Substitutions in an antibody Fv against a bacterial AbiEii/AbiGii family nucleotidyl transferase

The antibody covered a mostly helical surface of an AbiEii/AbiGii toxin family nucleotidyl transferase, where lysines and arginines mingled with acidic, aliphatic and aromatic side chains. All structures and binding effects described here came from computation rather than experiment.

Target sequence: MNMKTLAEKIETIIKRNIATTRMRDFYDVYILYKLYEEKINIETLKEAIKNTSRKRNSQKDMDDYDEILEDIITDEYLRQNWENYLRDNPYVGDLLFDETINVLSEILNSIYK

Starting Fv: VH: EVKLHQSGAELVNPGASVKISCKAPGYDLIDLSTEWVKQRPGHGLEWIGEIYPELGVTNYNEKFKDKATFTADTSSNTAYMQLSSLTSDDSAVYYCAKDDMSYWGQGTTVTVSS VL: DIELTQSPSSMYASLGERVTITCKASQDVYDGLNWFQQKPGKSPKTLIYHADDLNDGVPSRFSGSGSGQDYSLIISSLEFEDMGIYYCLQNYVNPLTFGGGTKLELK

Numbering runs sequentially along each chain. Antibody residues carry a VH or VL label, and unlabelled residues belong to the target. At the outset, VH Glu35 and VH Glu50 formed salt bridges with Arg24, while VH Asp100 paired with Lys9 and Arg22. VH Leu32 lay against Asp28 and Leu32, and VL Tyr30 against Thr21. Each variant was built from and compared with the current lead, initially this Fv.

The first variant, VH Leu32Trp, was expected to be a weaker binder. The leucine had fitted against Asp28 and Leu32, and with tryptophan the complex could not be modelled reliably. The indole may have been too bulky for that space.

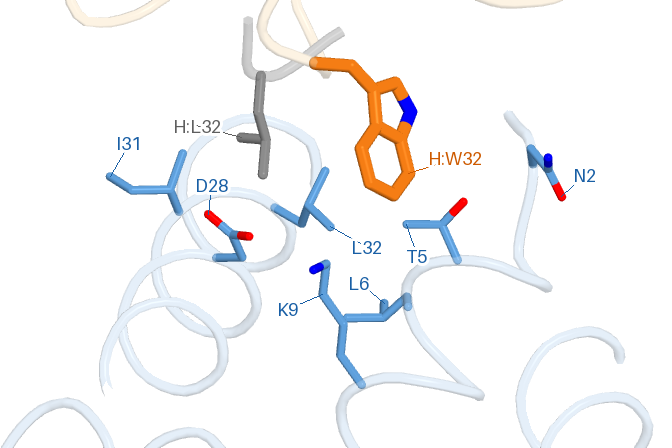
VH Leu32Trp is laid onto the earlier design's pose near Lys9, Asp28 and Leu32, with the old side chain gray, the new one orange and target residues blue. Throughout, dashed lines are the polar contacts of just the one model drawn; the discussion ignores those that don't recur across predictions.

VL Tyr30Asn with VL Tyr92Leu was also predicted to bind more weakly. VL Tyr30 had rested on Thr21 and made a backbone hydrogen bond to it, while VL Tyr92 only grazed it. No dependable binding geometry emerged, so the cost of removing either ring remained unclear.

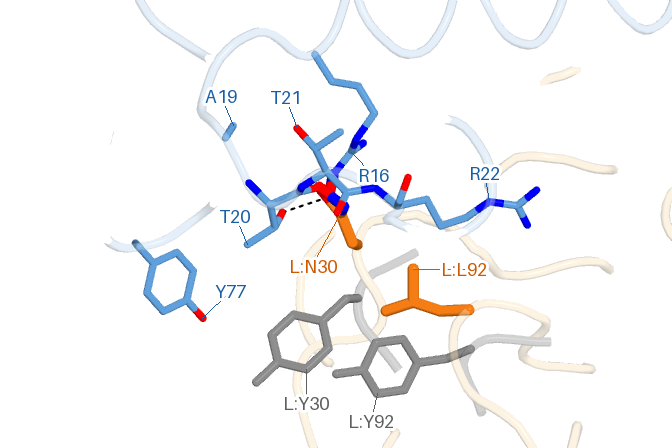
VL Tyr30Asn and VL Tyr92Leu are shown with Thr21, Arg22 and Tyr77.

For VH Tyr27Phe with VH Glu54Gln, expected binding was about unchanged. Either ring at VH 27 merely brushed Asn2. The glutamine kept the glutamate's contact with Tyr36 and added a hydrogen bond, without evident benefit. The lead stayed as it was.

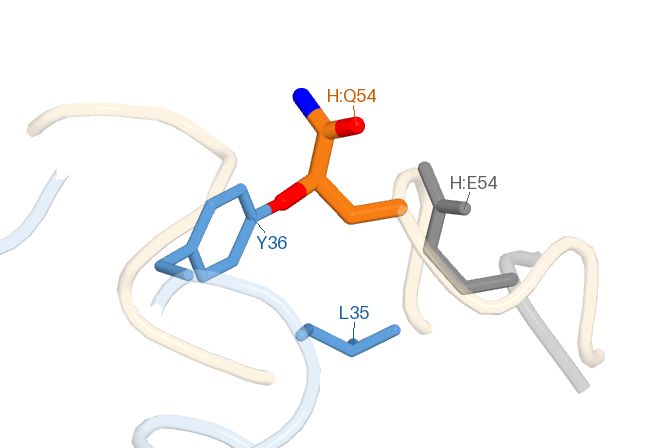
VH Glu54Gln is shown beside Leu35 and Tyr36.

Combining VL Tyr30Lys, VL Asp31Glu and VL Gly32Ser gave an expected equal of the lead, and the variant was set aside. The lysine preserved the Thr21 contacts and hydrogen-bonded to Tyr77, but the glutamate lost the aspartate's salt bridge to Arg16, and the serine made only glancing contacts. Gain and loss may have cancelled.

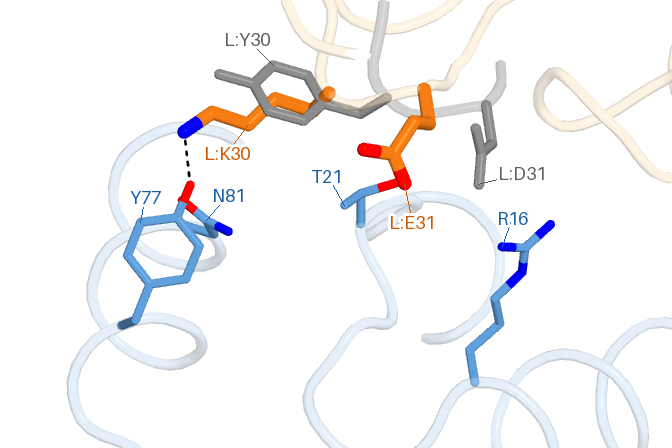
VL Tyr30Lys and VL Asp31Glu are shown with Arg16, Thr21 and Tyr77.

A variant carrying VH Leu32Gly, VH Glu50Asp, VH Asp100Trp and VL Gly32Glu was expected to be a weaker binder. It removed the leucine's packing, shortened an acid paired with Arg24 and replaced the one bridging Lys9 and Arg22. Its placement on the target was uncertain, and no single substitution could be blamed.

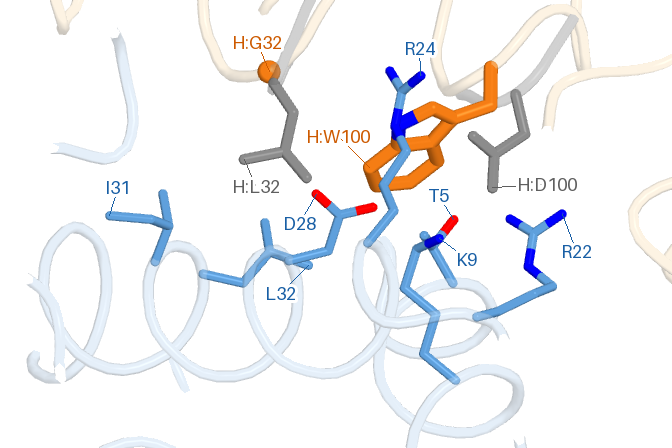
VH Asp100Trp and VH Leu32Gly are laid onto the earlier design's pose near Lys9, Arg22, Asp28 and Leu32.

VH Ile30Leu with VH Asp31Gly was expected to be a stronger binder and became the current lead. In CDR-H1, the leucine now just reached Tyr36, and the glycine made a backbone hydrogen bond to that tyrosine, which the aspartate had only skimmed. Glycine's flexibility may have let the loop settle closer, though the substitutions were not tested apart. Elsewhere, VL Tyr30 gained a hydrogen bond to Tyr77, and VL His50 to Asp25.

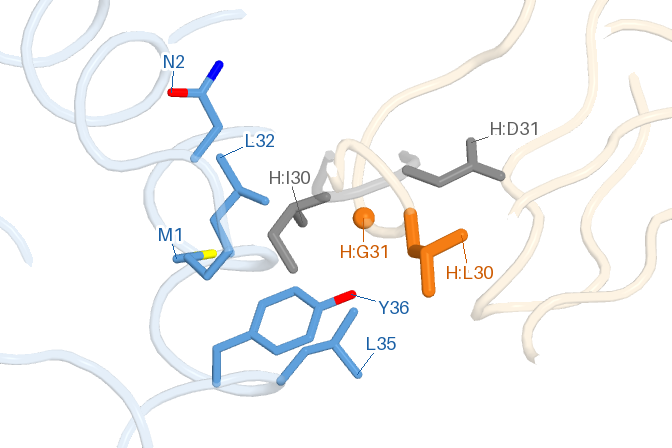
VH Asp31Gly and VH Ile30Leu are shown near Leu32, Leu35 and Tyr36.

Next came VH Ser33Pro, VL Asn91Ile, VL Asn94Ile and VL Leu96Phe, together expected to make a stronger binder, and all were carried forward. Hydrogen bonds from VH Ser33 to Arg24 and from VL Asn91 to Arg22 disappeared. In exchange, VL Ile94 settled against Tyr91 and VL Phe96 against Arg24, while VL Asp53 paired with Arg22 and VL Tyr92 hydrogen-bonded to Asp88 and Asn89. Nonpolar cover for a tyrosine ring and an arginine's long side chain plausibly helped.

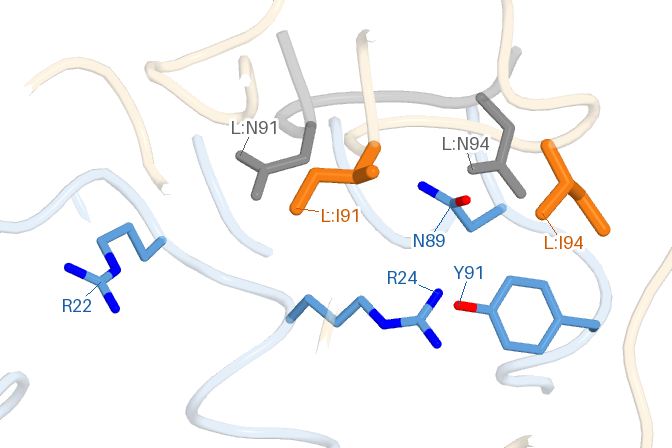
VL Asn94Ile and VL Asn91Ile are shown with Arg22, Arg24 and Tyr91.

On its own, VL Tyr30Asn was expected to yield a weaker binder. The tyrosine by now extended to Asn81 and hydrogen-bonded to Asn84, whereas asparagine contacted only Thr21. VL Tyr92 also lost its bonds to Asp88 and Asn89. A short polar side chain apparently could not span this patch.

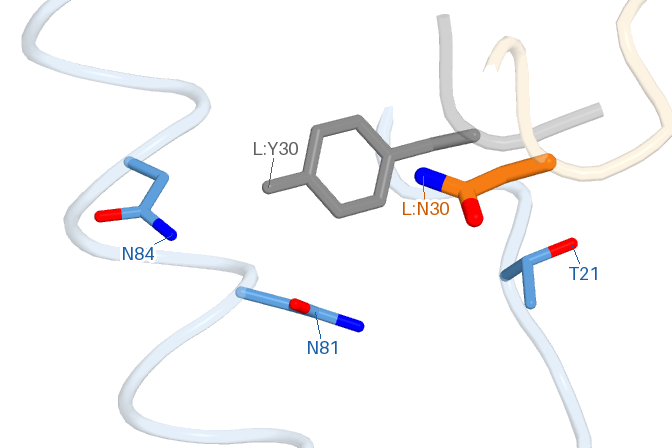
VL Tyr30Asn is shown with Thr21, Asn81 and Asn84.

VL Tyr49Trp with VL Ile94Leu left predicted binding much the same and was not adopted. Tryptophan gave up the framework tyrosine's hydrogen bond to Arg56, while leucine stayed on Tyr91 and added a backbone hydrogen bond to Asn89, perhaps an even trade.

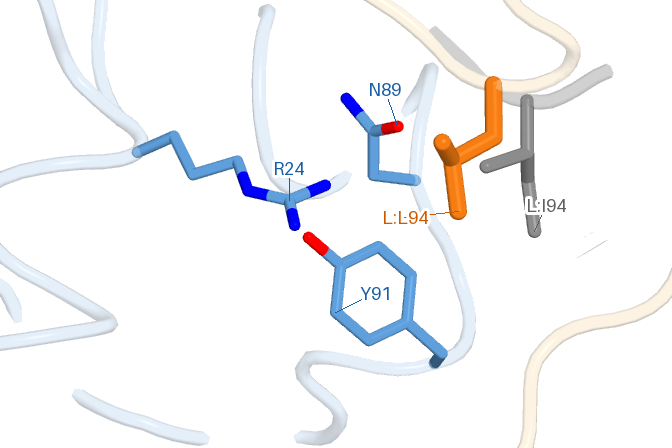
VL Ile94Leu is shown near Arg24, Asn89 and Tyr91.

With VL Tyr30Leu and VL Asp31Tyr, the Fv was expected to bind about as well as the lead, which stayed in place. Leucine still reached Asn81 but lost the hydrogen bonds to Thr21 and Asn84. The new tyrosine lay against Thr21, replacing the aspartate's bonds to Arg16 and Thr21. Packing may have compensated for the missing polar contacts.

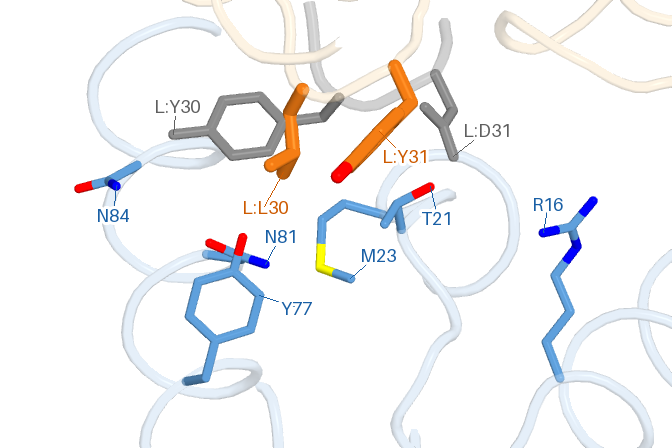
VL Tyr30Leu and VL Asp31Tyr are shown with Arg16, Thr21, Asn81 and Asn84.

VL Tyr49Trp and VL Ile94Leu returned alongside VH Tyr103Ser, and this variant, expected to be a stronger binder, became the current lead. Again the Arg56 bond was lost and the Asn89 backbone bond gained. Since the VL pair alone had been neutral, the serine appeared to make the difference, at least in their company. Its contacts did not explain why: the tyrosine had scarcely met Lys4, and the serine had no lasting partner. An indirect effect was possible, as VH Asp99 no longer sat near the like-charged Glu8.

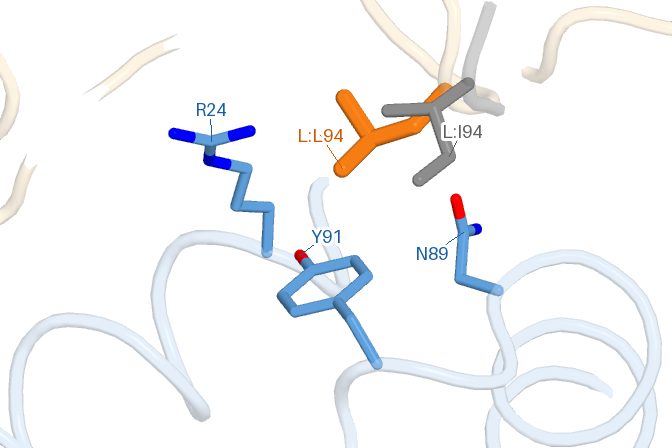
VL Ile94Leu is shown with Arg24, Asn89 and Tyr91.

A weaker binder was expected from VH Tyr52Phe with VL Tyr30Leu. VH Tyr52 had hydrogen-bonded to Arg24 and Asp28 and nestled against Tyr27 and Ile31; phenylalanine kept only the Tyr27 contact. The leucine retained the backbone bond to Thr21 and reached Asn81, though VL Asp31 lost its bridge to Arg16. Because leucine had been tolerated in another pairing, the missing VH hydroxyl was the likelier cause.

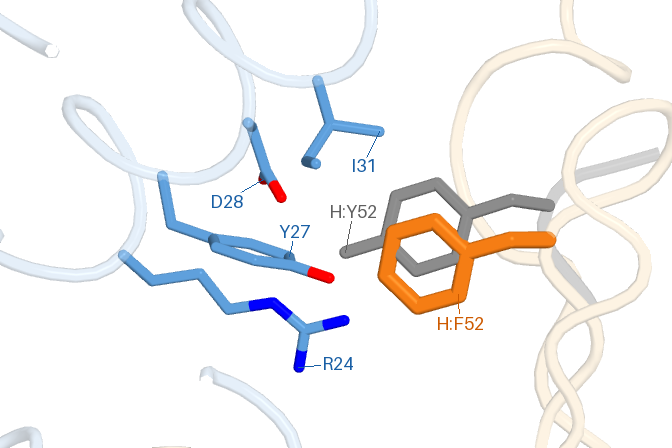
VH Tyr52Phe is shown among Arg24, Tyr27, Asp28 and Ile31.

The combination of VH Tyr52Ala, VH Asn59Ile and VL Asp56Gly was expected to be a much weaker binder. None of the new residues held a stable contact. Gone were the tyrosine's network, the asparagine's contact with Tyr91 and the aspartate's salt bridges to Lys4 and Lys55. The Fv shifted and VH Glu35 parted from Arg24, suggesting that the replaced side chains had collectively helped position it.

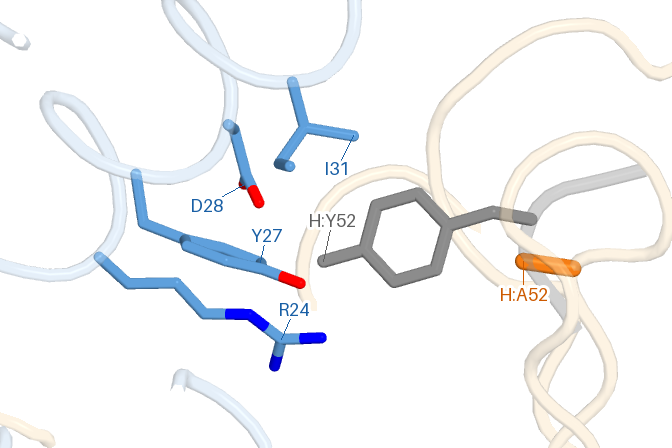
VH Tyr52Ala is shown among Arg24, Tyr27, Asp28 and Ile31.

VL Asp53Glu alone was expected to give a stronger binder and was carried forward. Both acids formed a salt bridge with Arg22, so the extra methylene may have allowed a more relaxed pairing. VH Leu30 gained contact with Met3, and VH Leu55 with Leu32, while bridges to Arg16 and Lys4 were lost. These mixed changes left the cause uncertain.

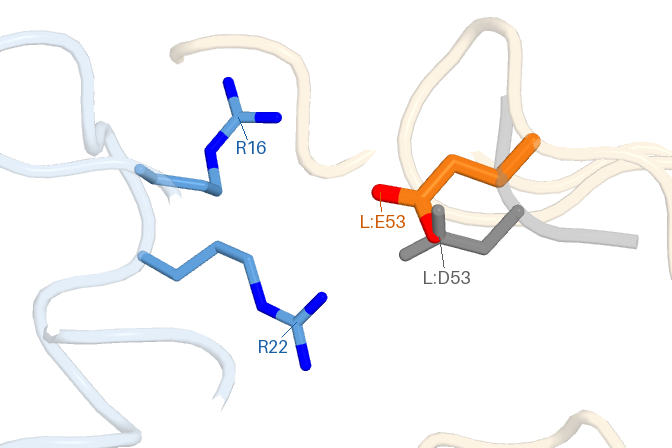
VL Asp53Glu is shown with Arg16 and Arg22.

VH Glu50Met with VL Tyr92Arg was expected to be a stronger binder and took over as the current lead. Methionine exchanged a salt bridge with Arg24 for packing against Tyr91, and VH Tyr52 likewise moved its Arg24 hydrogen bond to Tyr91. The arginine kept the old tyrosine's Tyr85 contact and backbone bond to Asn89, adding a salt bridge to Asp88 and hydrogen bonds to Asn81. Its long stem and charged tip seemed well suited to that mix of aromatic and polar groups, though either substitution could have contributed.

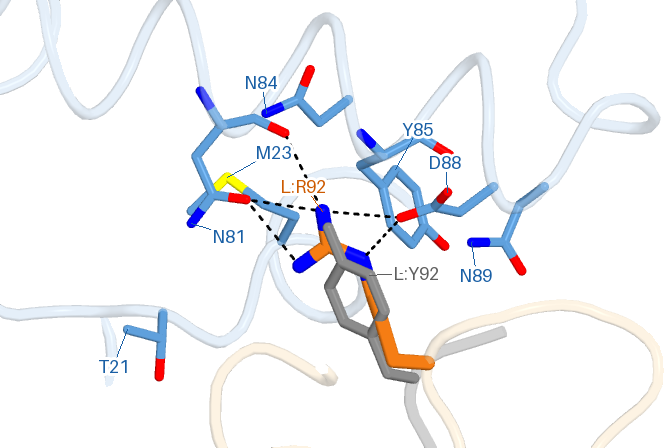
VL Tyr92Arg is shown with Asn81, Tyr85, Asp88 and Asn89.

Together, VH Tyr27Asn, VH Tyr52Glu, VH Asp99Gly and VL Tyr30Gln were expected to produce a far weaker binder. VH 27 left Met1, VL 30 lost Asn84 while bonding to Asn81, and VH 99 still had no regular partner. Glutamate at VH 52 lost the tyrosine's packing and its hydrogen bonds to Asp28 and Tyr91, and the Fv moved on the target. An acid near Asp28 was probably unwelcome, but its share of the loss was not isolated.

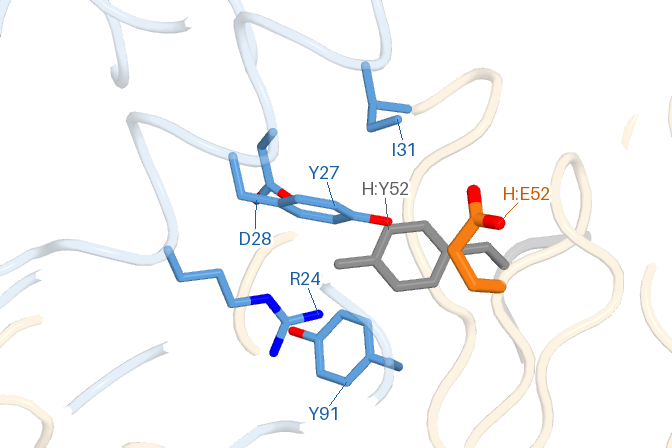
VH Tyr52Glu is shown with Tyr27, Asp28, Ile31 and Tyr91.

The single substitution VL Arg92Asn was expected to make a much weaker binder. Asparagine retained only the backbone bond to Asn89, losing Asn81, Tyr85 and Asp88, and VL Tyr30 lost its hydrogen bond to Asn84. New salt bridges from VL Asp52 to Arg16 and VL Asp56 to Lys55 did not compensate. This pointed to the arginine's reach and charge as important to the interface.

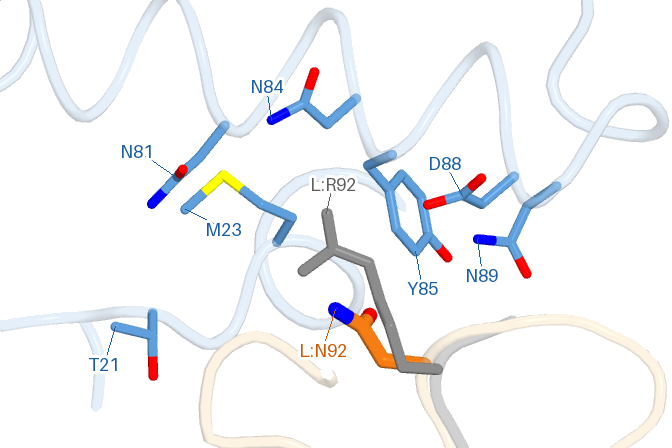
VL Arg92Asn is shown with Asn81, Tyr85, Asp88 and Asn89.

The best design overall was therefore the lead formed by adding VH Glu50Met and VL Tyr92Arg. It also carried VH Ile30Leu, Asp31Gly, Ser33Pro and Tyr103Ser, and VL Tyr49Trp, Asp53Glu, Asn91Ile, Asn94Leu and Leu96Phe. It was expected to be a far stronger binder than the starting Fv, and its interface was modelled with confidence.

Final Fv: VH: EVKLHQSGAELVNPGASVKISCKAPGYDLLGLPTEWVKQRPGHGLEWIGMIYPELGVTNYNEKFKDKATFTADTSSNTAYMQLSSLTSDDSAVYYCAKDDMSSWGQGTTVTVSS VL: DIELTQSPSSMYASLGERVTITCKASQDVYDGLNWFQQKPGKSPKTLIWHADELNDGVPSRFSGSGSGQDYSLIISSLEFEDMGIYYCLQIRVLPFTFGGGTKLELK

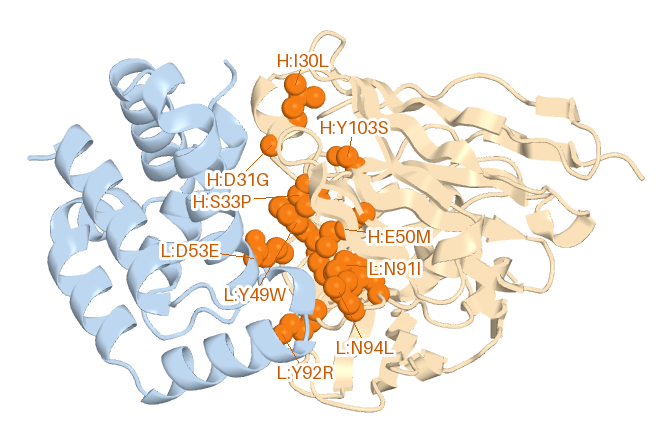
The whole final complex is shown with the target pale blue, the binder pale orange and side chains that differ from the start as orange spheres.

For this target, the predictions favored arginine at VL 92, spanning Asn81, Tyr85 and Asp88, and tyrosine at VH 52, offering a ring to Tyr27 and Tyr91 and a hydroxyl to Asp28. They favored acids facing the basic patch, with VL Glu53 at Arg22, VH Glu35 at Arg24 and VH Asp100 at Lys9 and Arg24. Nonpolar side chains suited the remaining surface: VH Met50 and VL Leu94 at Tyr91, VH Leu32 between Thr5 and Leu32, and VH Leu55 at Ile31 and Leu35. Glycine at VH 31 accompanied a backbone bond to Tyr36, although this and several other preferences rested on combined substitutions. VL 30 accommodated tyrosine or, in some combinations, lysine or leucine. The predictions argued against tryptophan at VH 32, asparagine at VL 30 or VL 92, and variants that replaced VH Tyr52.